The target was a DinB-like domain-containing protein from Deinococcus: MPHLLHFTPAPARTPEVGVLLSVLHEARARTLAHLAERPPDLDRQPAVGHSAGTLLYHVAAIELDWLYAEVRQEPFPDAVQEWFPHDVRDAAGHLSVVTGEPLERHLARLAWVRARLDDTFRDMTLPEFRRARRLEAYDVTPEWVLMHLSLHETHHAGQLALLP

The starting design was an 86-residue minibinder: GEEETRETLMKLINRGQEIVDPSEEAQREVLRKIREIVQSPELDLDALFPLLAELKKYLRADQFELSRIIRMMERVLVEAAGRDPD

Backbone model:
């Protein structure tokens, strides 16, 4: 009997939100499965690219930024200072190097941001999901942000998968 | 392309200069330097990243809108320079 490939939308008031959330949740599930199957040396800097710790911190930091700067348009909560002691990028524009943290801490940071993202989208109405936030450089919808974050994590998961 | 990048950066710079208080001399000077580079015939992206970092150094916790403008400028530069994405 052939196995059915399907997905179940994530819980959300708005079905369209649930569909895109499920894509984002699947990207995270694949990242986590890779980490469990092939636990990385988090601090090891490769000859080309970024360490696993740097990549995991960056995935969390960018999810936080899009959530608060674009979707919510609110200041970061105070807890962000504890979770994110580094800027997203250094003075040359490269990903900030993150070392000295165990995998457990990286996973907790990812989960902390994800909980705020899930809470923000769970009760969002379709009109709000598709209402453009008008910013100086561009207009962006929460719908686009969910699509973008899924692609963003998948991009960096590819980099993570290439690490020895 | 480069023309669109320049146009977008100019919008962000203009807004940044509008919202920064005249007394914030350090922030105003950094924004002026960024504008000069963006308006140059050749857009030197590598010269802009250190200036954004300098602007962040002067950033106060209550300057939420300026913080957002800086983040948007950084995203535009990252994309144009082909660096790891945000």
């Amino acid at each position: 009997m052939p196995h059915l490939l399907h997905f179940t939308p994530a819980p959300a008031r708005t079905p369209e939100v649930g569909v895109l959330l499920s894509v984002l949740h699947e990207a995270r599930a694949r990242t986590l499965a890779h980490l469990a199957e092939r636990p990385p040396d988090l601090d090891r800097q490769p000859a080309v690219g970024h360490s696993a710790g740097t990549l995991l911190y960056h995935v969390a930091a960018i999810e936080l930024d899009w959530l608060y700067a674009e979707v919510r348009q609110e200041p970061f909560p105070d807890a962000v200072q504890e979770w994110f002691p580094h800027d997203v990028r250094d003075a040359a524009g490269h990903l900030s190097v993150v070392t000295g943290e165990p995998l457990e801490r990286h996973l907790a940071r990812l989960a902390w941001v994800r909980a705020r993202l899930d809470d923000t989208f769970r009760d969002m109405t379709l009109p709000e999901f598709r209402r453009a936030r008008r910013l100086e450089a561009y207009d962006v919808t929460p719908e686009w942000v969910l699509m973008h974050l899924s692609l963003h994590e998948t991009h960096h998961a590819g980099q993570l998968a290439l690490l020895p | 392309g480069e023309e669109e990048t320049r146009e977008t950066l100019m919008k962000l710079i203009n807004r940044g200069q509008e919202i920064v208080d005249p007394s914030e001399e350090a922030q105003r000077e950094v924004l002026r330097k960024i504008r000069e580079i963006v308006q140059s015939p050749e857009l030197d992206l590598d010269a802009l990243f250190p200036l954004l970092a300098e602007l962040k150094k002067y950033l106060r916790a209550d300057q939420f809108e300026l913080s957002r403008i800086i983040r948007m400028m950084e995203r535009v530069l990252v994309e144009a320079a082909g660096r790891d994405p945000d």

The site combined target helices bearing D65, W66, E70 and a cluster of histidines with loops around P75, R89 and E136. The binder faced it with helices 1, 3 and 4 and its C-terminal tail. Nothing was measured in a laboratory: every structure and outcome came from computer prediction.

## Candidate 1: helix 2

R28→Q replaced a binder arginine that had no steady target contact. The swap was predicted to be harmless. Glutamine made no lasting contact either, which probably explained the indifference, and the starting design remained the incumbent.

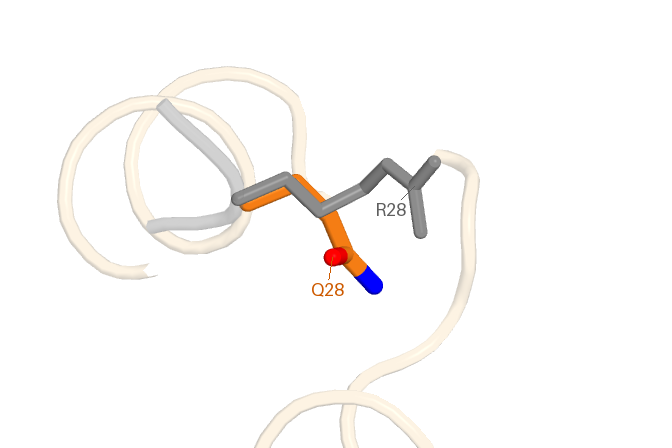
R28→Q, with no target residue near enough to draw; close-ups show old side chains gray, new ones orange and target residues blue. Only one of the repeated predictions is pictured each time, with dashes for its possible hydrogen bonds; the text goes by what most predictions agree on, which may be fewer bonds.

## Candidate 2: helix 1

L12→H changed a leucine packed against target E136 and A137. Predicted binding was weaker. Histidine touched only A137, suggesting that a polar ring fitted this loop less well than an aliphatic side chain. Leucine stayed.

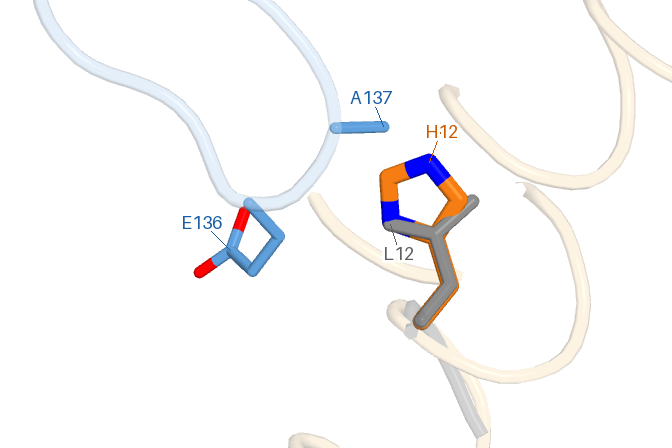
L12→H beside target E136 and A137.

## Candidate 3: position 71

R71→I replaced a helix 4 arginine that lay against target D65 without forming a salt bridge. The candidate was expected to be a stronger binder and became the incumbent. Isoleucine kept that packing, and binder R68 gained contact with target A69. The spot apparently valued compact nonpolar bulk over positive charge.

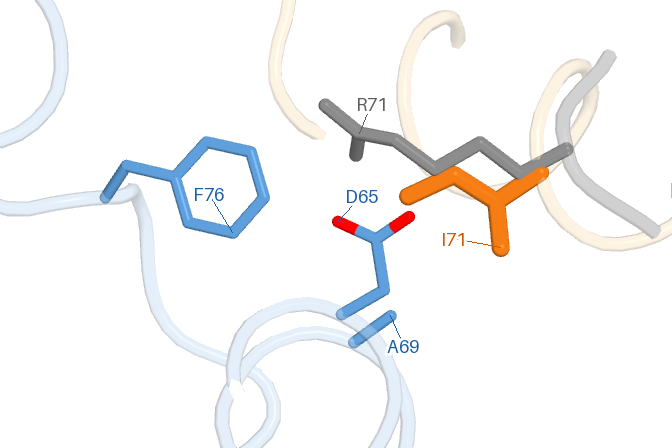
R71→I near target D65, A69 and F76.

## Candidate 4: the C-terminus

D86→L altered the binder's terminal residue, which touched target I62, formed a salt bridge with R89 and hydrogen-bonded through its backbone to W66 and H148. The modelled interaction got far weaker, and the swap was dropped. Leucine only grazed those partners, while binder P85 lost hold of target H152. A nonpolar side chain probably could not seat the tail in this polar pocket.

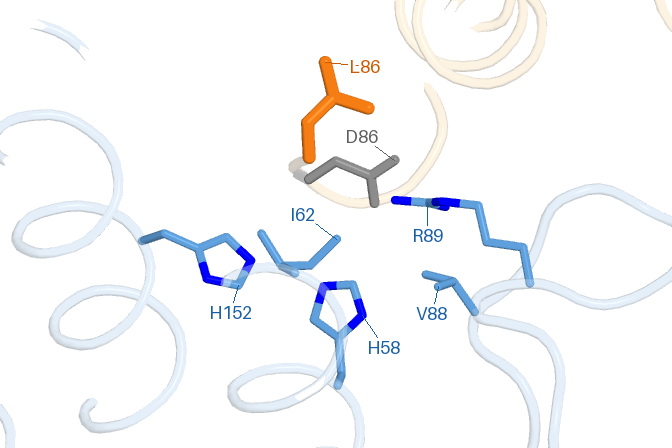
D86→L among target H58, I62, V88, R89 and H152.

## Candidate 5: position 71 again

I71→N exchanged the isoleucine resting on target D65 for an amide. It ranked worse, so isoleucine stayed. Asparagine merely brushed target D65, A69 and E70, and binder R68 left A69. This again suggested a need for nonpolar packing.

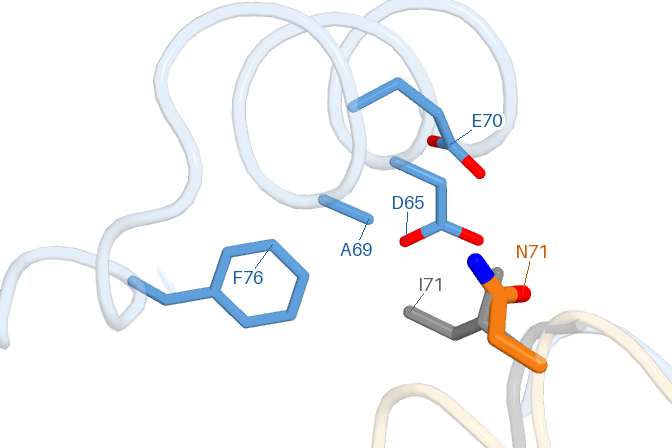
I71→N near target D65, A69, E70 and F76.

## Candidate 6: two helices and the tail

In T8→I + M72→Q + R83→F, the threonine had touched target A137, and the methionine L135, A137 and Y138. The arginine had packed on target H94 and hydrogen-bonded to the A92 backbone. Predicted binding was stronger, and this became the incumbent.

I8 still met target A137, and F83 lay on G93 and H94. Q72 kept methionine's packing while adding hydrogen bonds to target E136 and the backbone of E136 and A137. Binder D84 shifted from target H50 and L95 to H155. An amide satisfying exposed loop backbone was a plausible benefit, but no swap was tested alone.

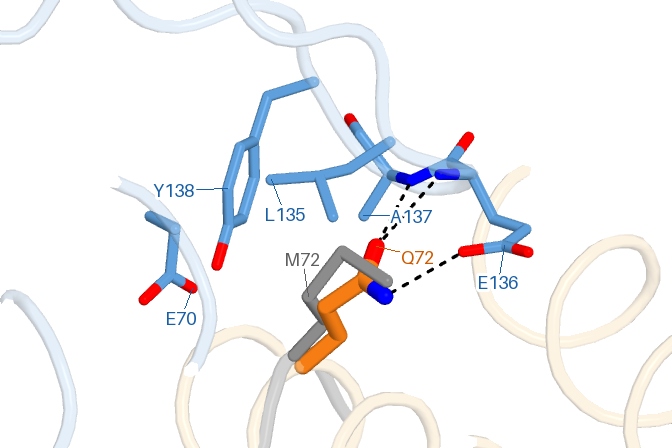
M72→Q among target E70, L135, E136, A137 and Y138.

## Candidate 7: helices 1 and 4

R15→H + Q72→F + E74→Q changed an arginine salt-bridged to target E136, the glutamine bonded to that same loop, and a glutamate lying against target R89. The set was predicted to be harmful and was discarded. H15 hydrogen-bonded to E136 and Q74 still touched R89, but F72 only packed, on target E70, L135 and Y138. Binder L12 and I69 also lost E136. A loosened grip on that loop was the likely cause.

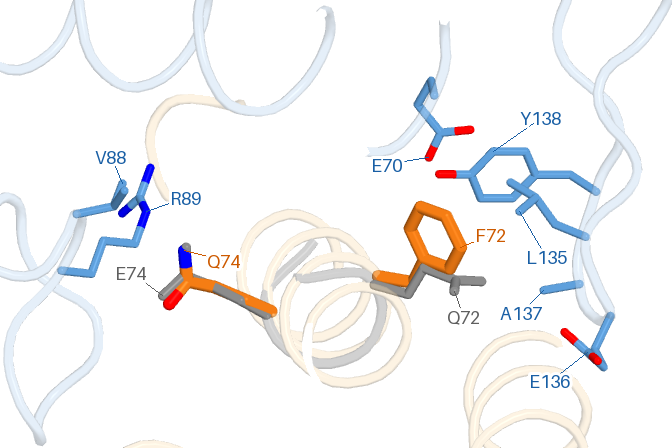
Q72→F + E74→Q near target E70, R89 and the L135–Y138 loop.

## Candidate 8: aromatic rings

Q72→Y + E74→W + P85→H replaced the same glutamine and glutamate, plus a proline now only skimming target R89 and H152. This candidate was expected to be a weaker binder and was not kept. Y72 hydrogen-bonded to the target A69 backbone instead of the E136 loop, W74 touched R89 and G93, and H85 made only glancing contacts. Losing glutamine's bonds was again a suspect, though not an isolated one.

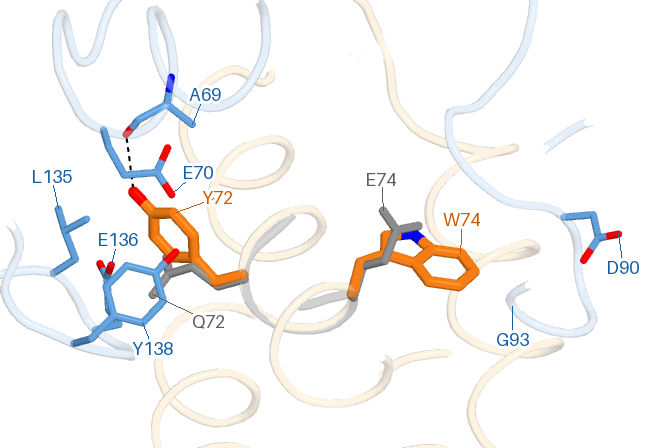
Q72→Y + E74→W near target A69, E70, G93 and L135.

## Candidate 9: helices 3 and 4

P50→Y + F64→D + R75→D replaced a proline grazing target A91, a phenylalanine covering target Q73 to P75, and an arginine that packed on W66, paired with E70 and hydrogen-bonded to Y138. It ranked far worse and was rejected. The complex could not be modelled confidently, so the new contacts were unknown. Turning the partner of target E70 into another acid plausibly caused repulsion, although the other swaps could have contributed.

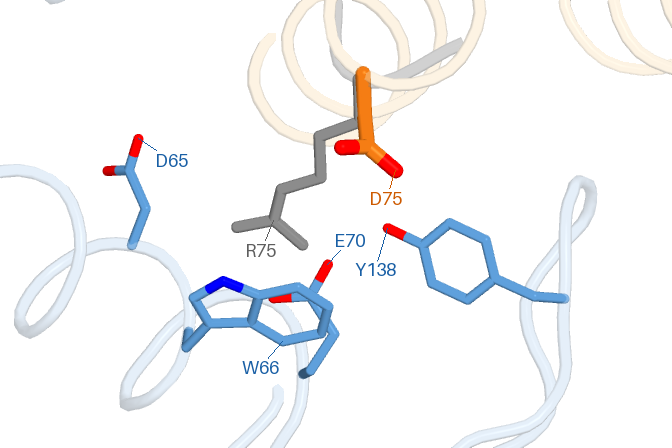
R75→D laid onto the incumbent's pose, near target D65, W66, E70 and Y138.

## Candidate 10: an isomer

I69→L reshaped a helix 4 side chain touching target E136. Predicted binding was essentially unchanged, and isoleucine stayed. Leucine made the same contact, so branching seemed unimportant, even though binder Q72 lost its bond to the E136 side chain.

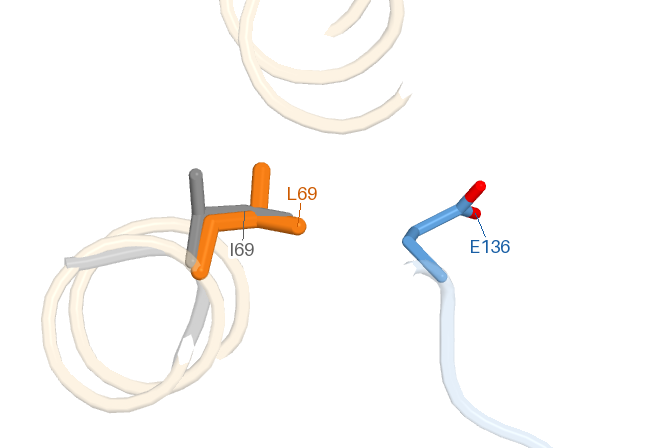
I69→L beside target E136.

## Candidate 11: smaller side chains

R15→K + F64→H + R68→G altered the arginine paired with target E136, the phenylalanine over Q73 to P75, and an arginine resting on A69 and L135. Together they were predicted to be harmless, but were not adopted. K15 touched E136 without a salt bridge, H64 reached only P75, and G68 had no stable contact. The lost contacts were apparently dispensable.

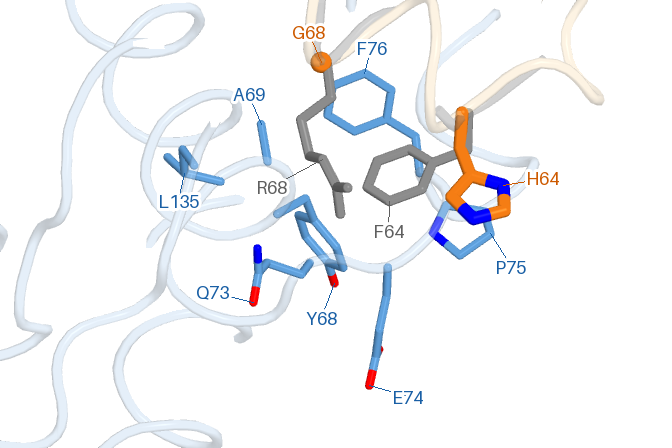
F64→H + R68→G near target A69, Q73, E74, P75 and L135.

## Candidate 12: helices and terminus

R15→F + P50→S + D86→N changed the partner of target E136, the proline near A91 and the terminal aspartate paired with R89. The candidate ranked level with the incumbent, which stood. F15 packed on E136, binder R68 took over that salt bridge, and S50 made a backbone hydrogen bond with A91. Unlike leucine, N86 preserved the tail's bonds to target W66 and H148 and hydrogen-bonded to R89. Polarity seemingly mattered more here than side-chain charge.

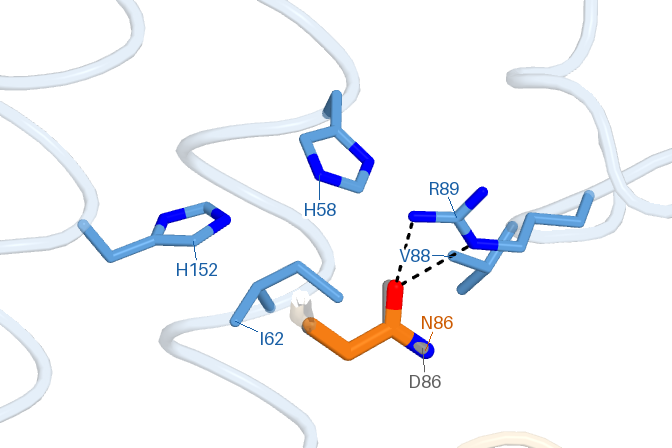
D86→N among target H58, I62, V88, R89 and H152.

## Candidate 13: position 11

K11→R replaced a helix 1 lysine that scarcely reached target E136. The modelled interaction held steady, and lysine stayed. Arginine hydrogen-bonded to the E136 backbone, perhaps too peripherally to matter.

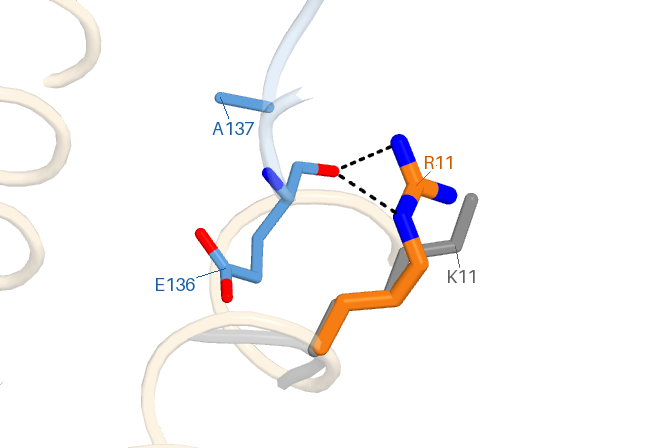
K11→R beside target E136 and A137.

## Candidate 14: helix 3

A53→H enlarged a residue touching target A91. The candidate was expected to bind about as well and was not kept. Histidine also reached target D87 and D90, suggesting spare room but little reward for filling it.

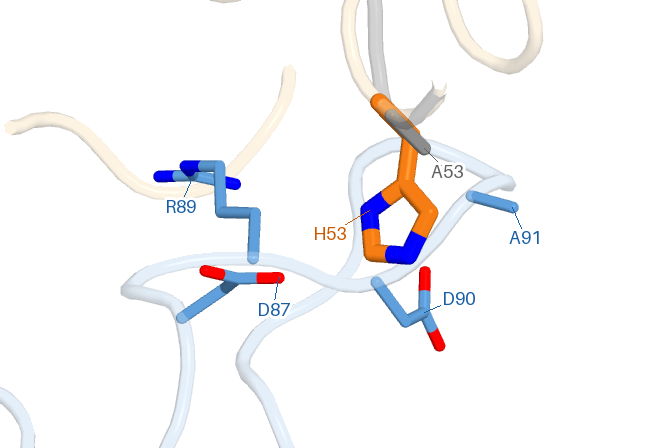
A53→H near target D87, R89, D90 and A91.

## Candidate 15: position 74

E74→R reversed the binder's charge beside target R89. It ranked neither better nor worse, leaving the incumbent in place. Arginine paired with target D65 and packed on V88 and R89, but binder D86 rearranged, losing its R89 salt bridge and H148 bond. Gains and losses may have cancelled.

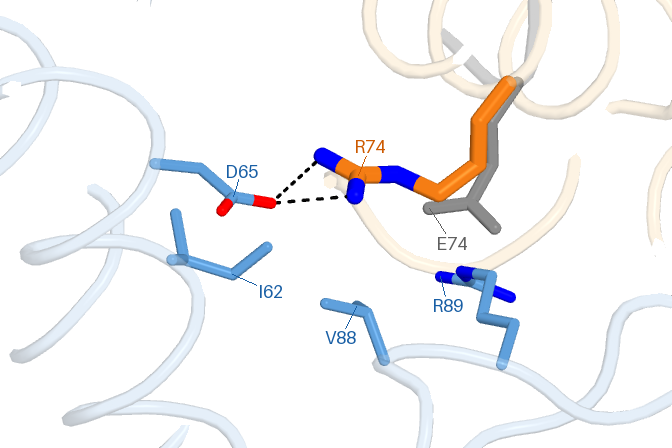
E74→R among target I62, D65, V88 and R89.

## Candidate 16: helices 2 and 4

E25→K + F64→A + E79→D changed two glutamates without lasting target contacts and the phenylalanine over target Q73 to P75. Predicted binding hardly moved, and nothing was carried forward. K25 and D79 remained unengaged, while A64 kept only P75. The ring again seemed optional.

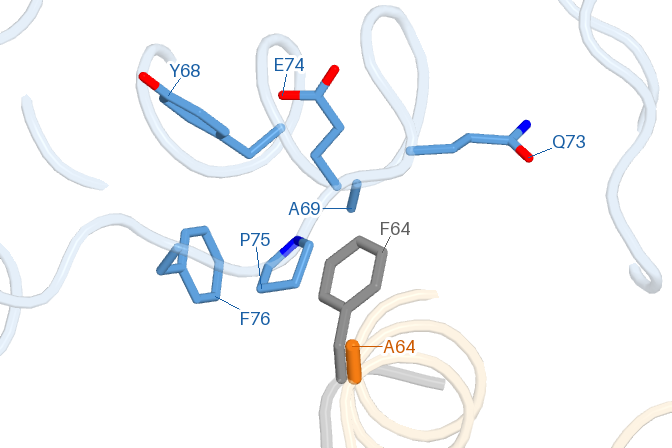
F64→A near target Q73, E74, P75 and F76.

## Candidate 17: around helix 3

A53→L + K56→E + A61→T replaced binder residues that touched target A91, touched D87 and grazed Q81, respectively. The trio was predicted to be harmless, and the incumbent stayed. L53 spread onto D87 and D90, E56 put a like charge near D87, and T61 still only grazed Q81. Added packing may have offset repulsion, or neither mattered much.

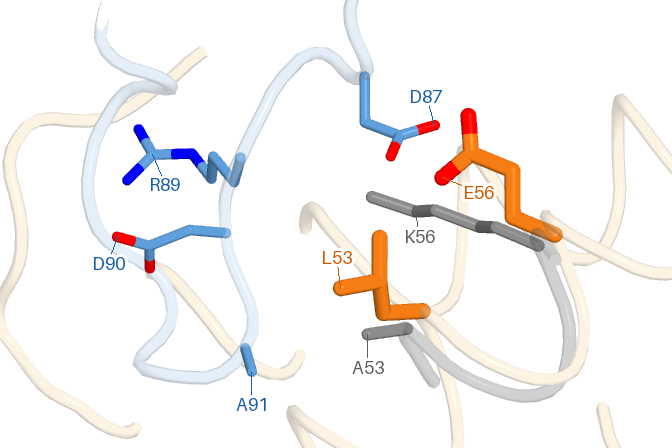
A53→L + K56→E near target D87, R89, D90 and A91.

## Candidate 18: position 83

F83→Q replaced the tail's ring on target G93 and H94. The modelled interaction was about as strong, and phenylalanine stayed. Glutamine hydrogen-bonded to target R89 instead, suggesting that the ring was not essential to candidate 6's gain.

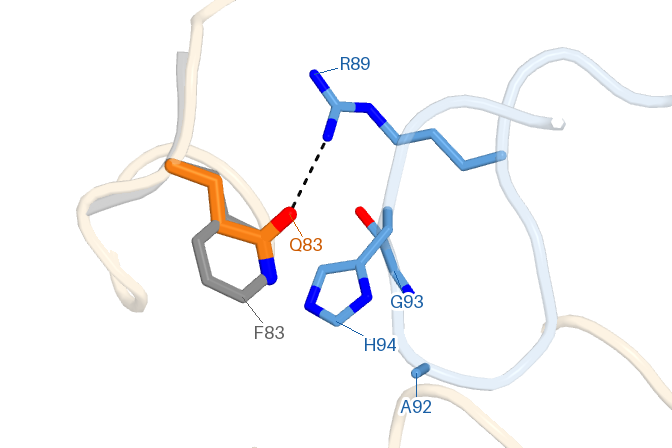
F83→Q near target R89, A92, G93 and H94.

## What the predictions favored

The best design was candidate 6, carrying T8→I + R71→I + M72→Q + R83→F: GEEETREILMKLINRGQEIVDPSEEAQREVLRKIREIVQSPELDLDALFPLLAELKKYLRADQFELSRIIIQMERVLVEAAGFDPD

It ranked far better than the start, with a confidently modelled interface.

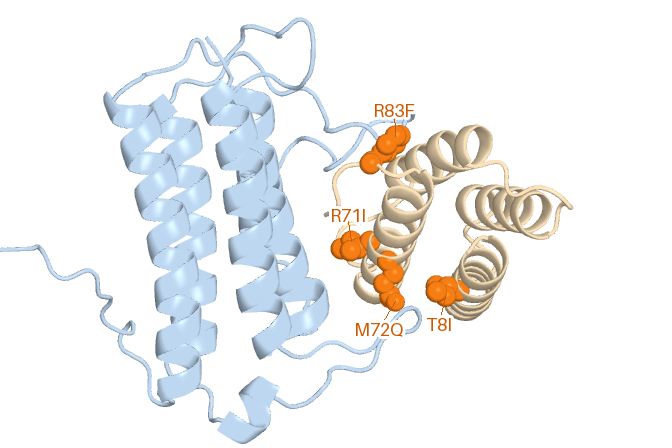
The final complex, target pale blue and binder pale orange, with side chains that differ from the start as orange spheres.

The predictions favored aliphatic packing at binder position 12, against target E136 and A137, and at 71, against target D65. They also favored a small polar residue at 86, aspartate or asparagine, holding the tail by target W66, R89 and H148. Evidence from combined swaps pointed, less firmly, to glutamine at 72 for bonding to the target's E136 loop, and arginine at 75 for pairing with target E70.

Binder positions 11, 15, 53, 64, 68, 69, 74 and 83 tolerated change, and extra contacts there brought no clear predicted gain. The choices to avoid were histidine at 12, asparagine at 71 and especially leucine at 86, and probably also aromatic rings at 72 and an acid at 75.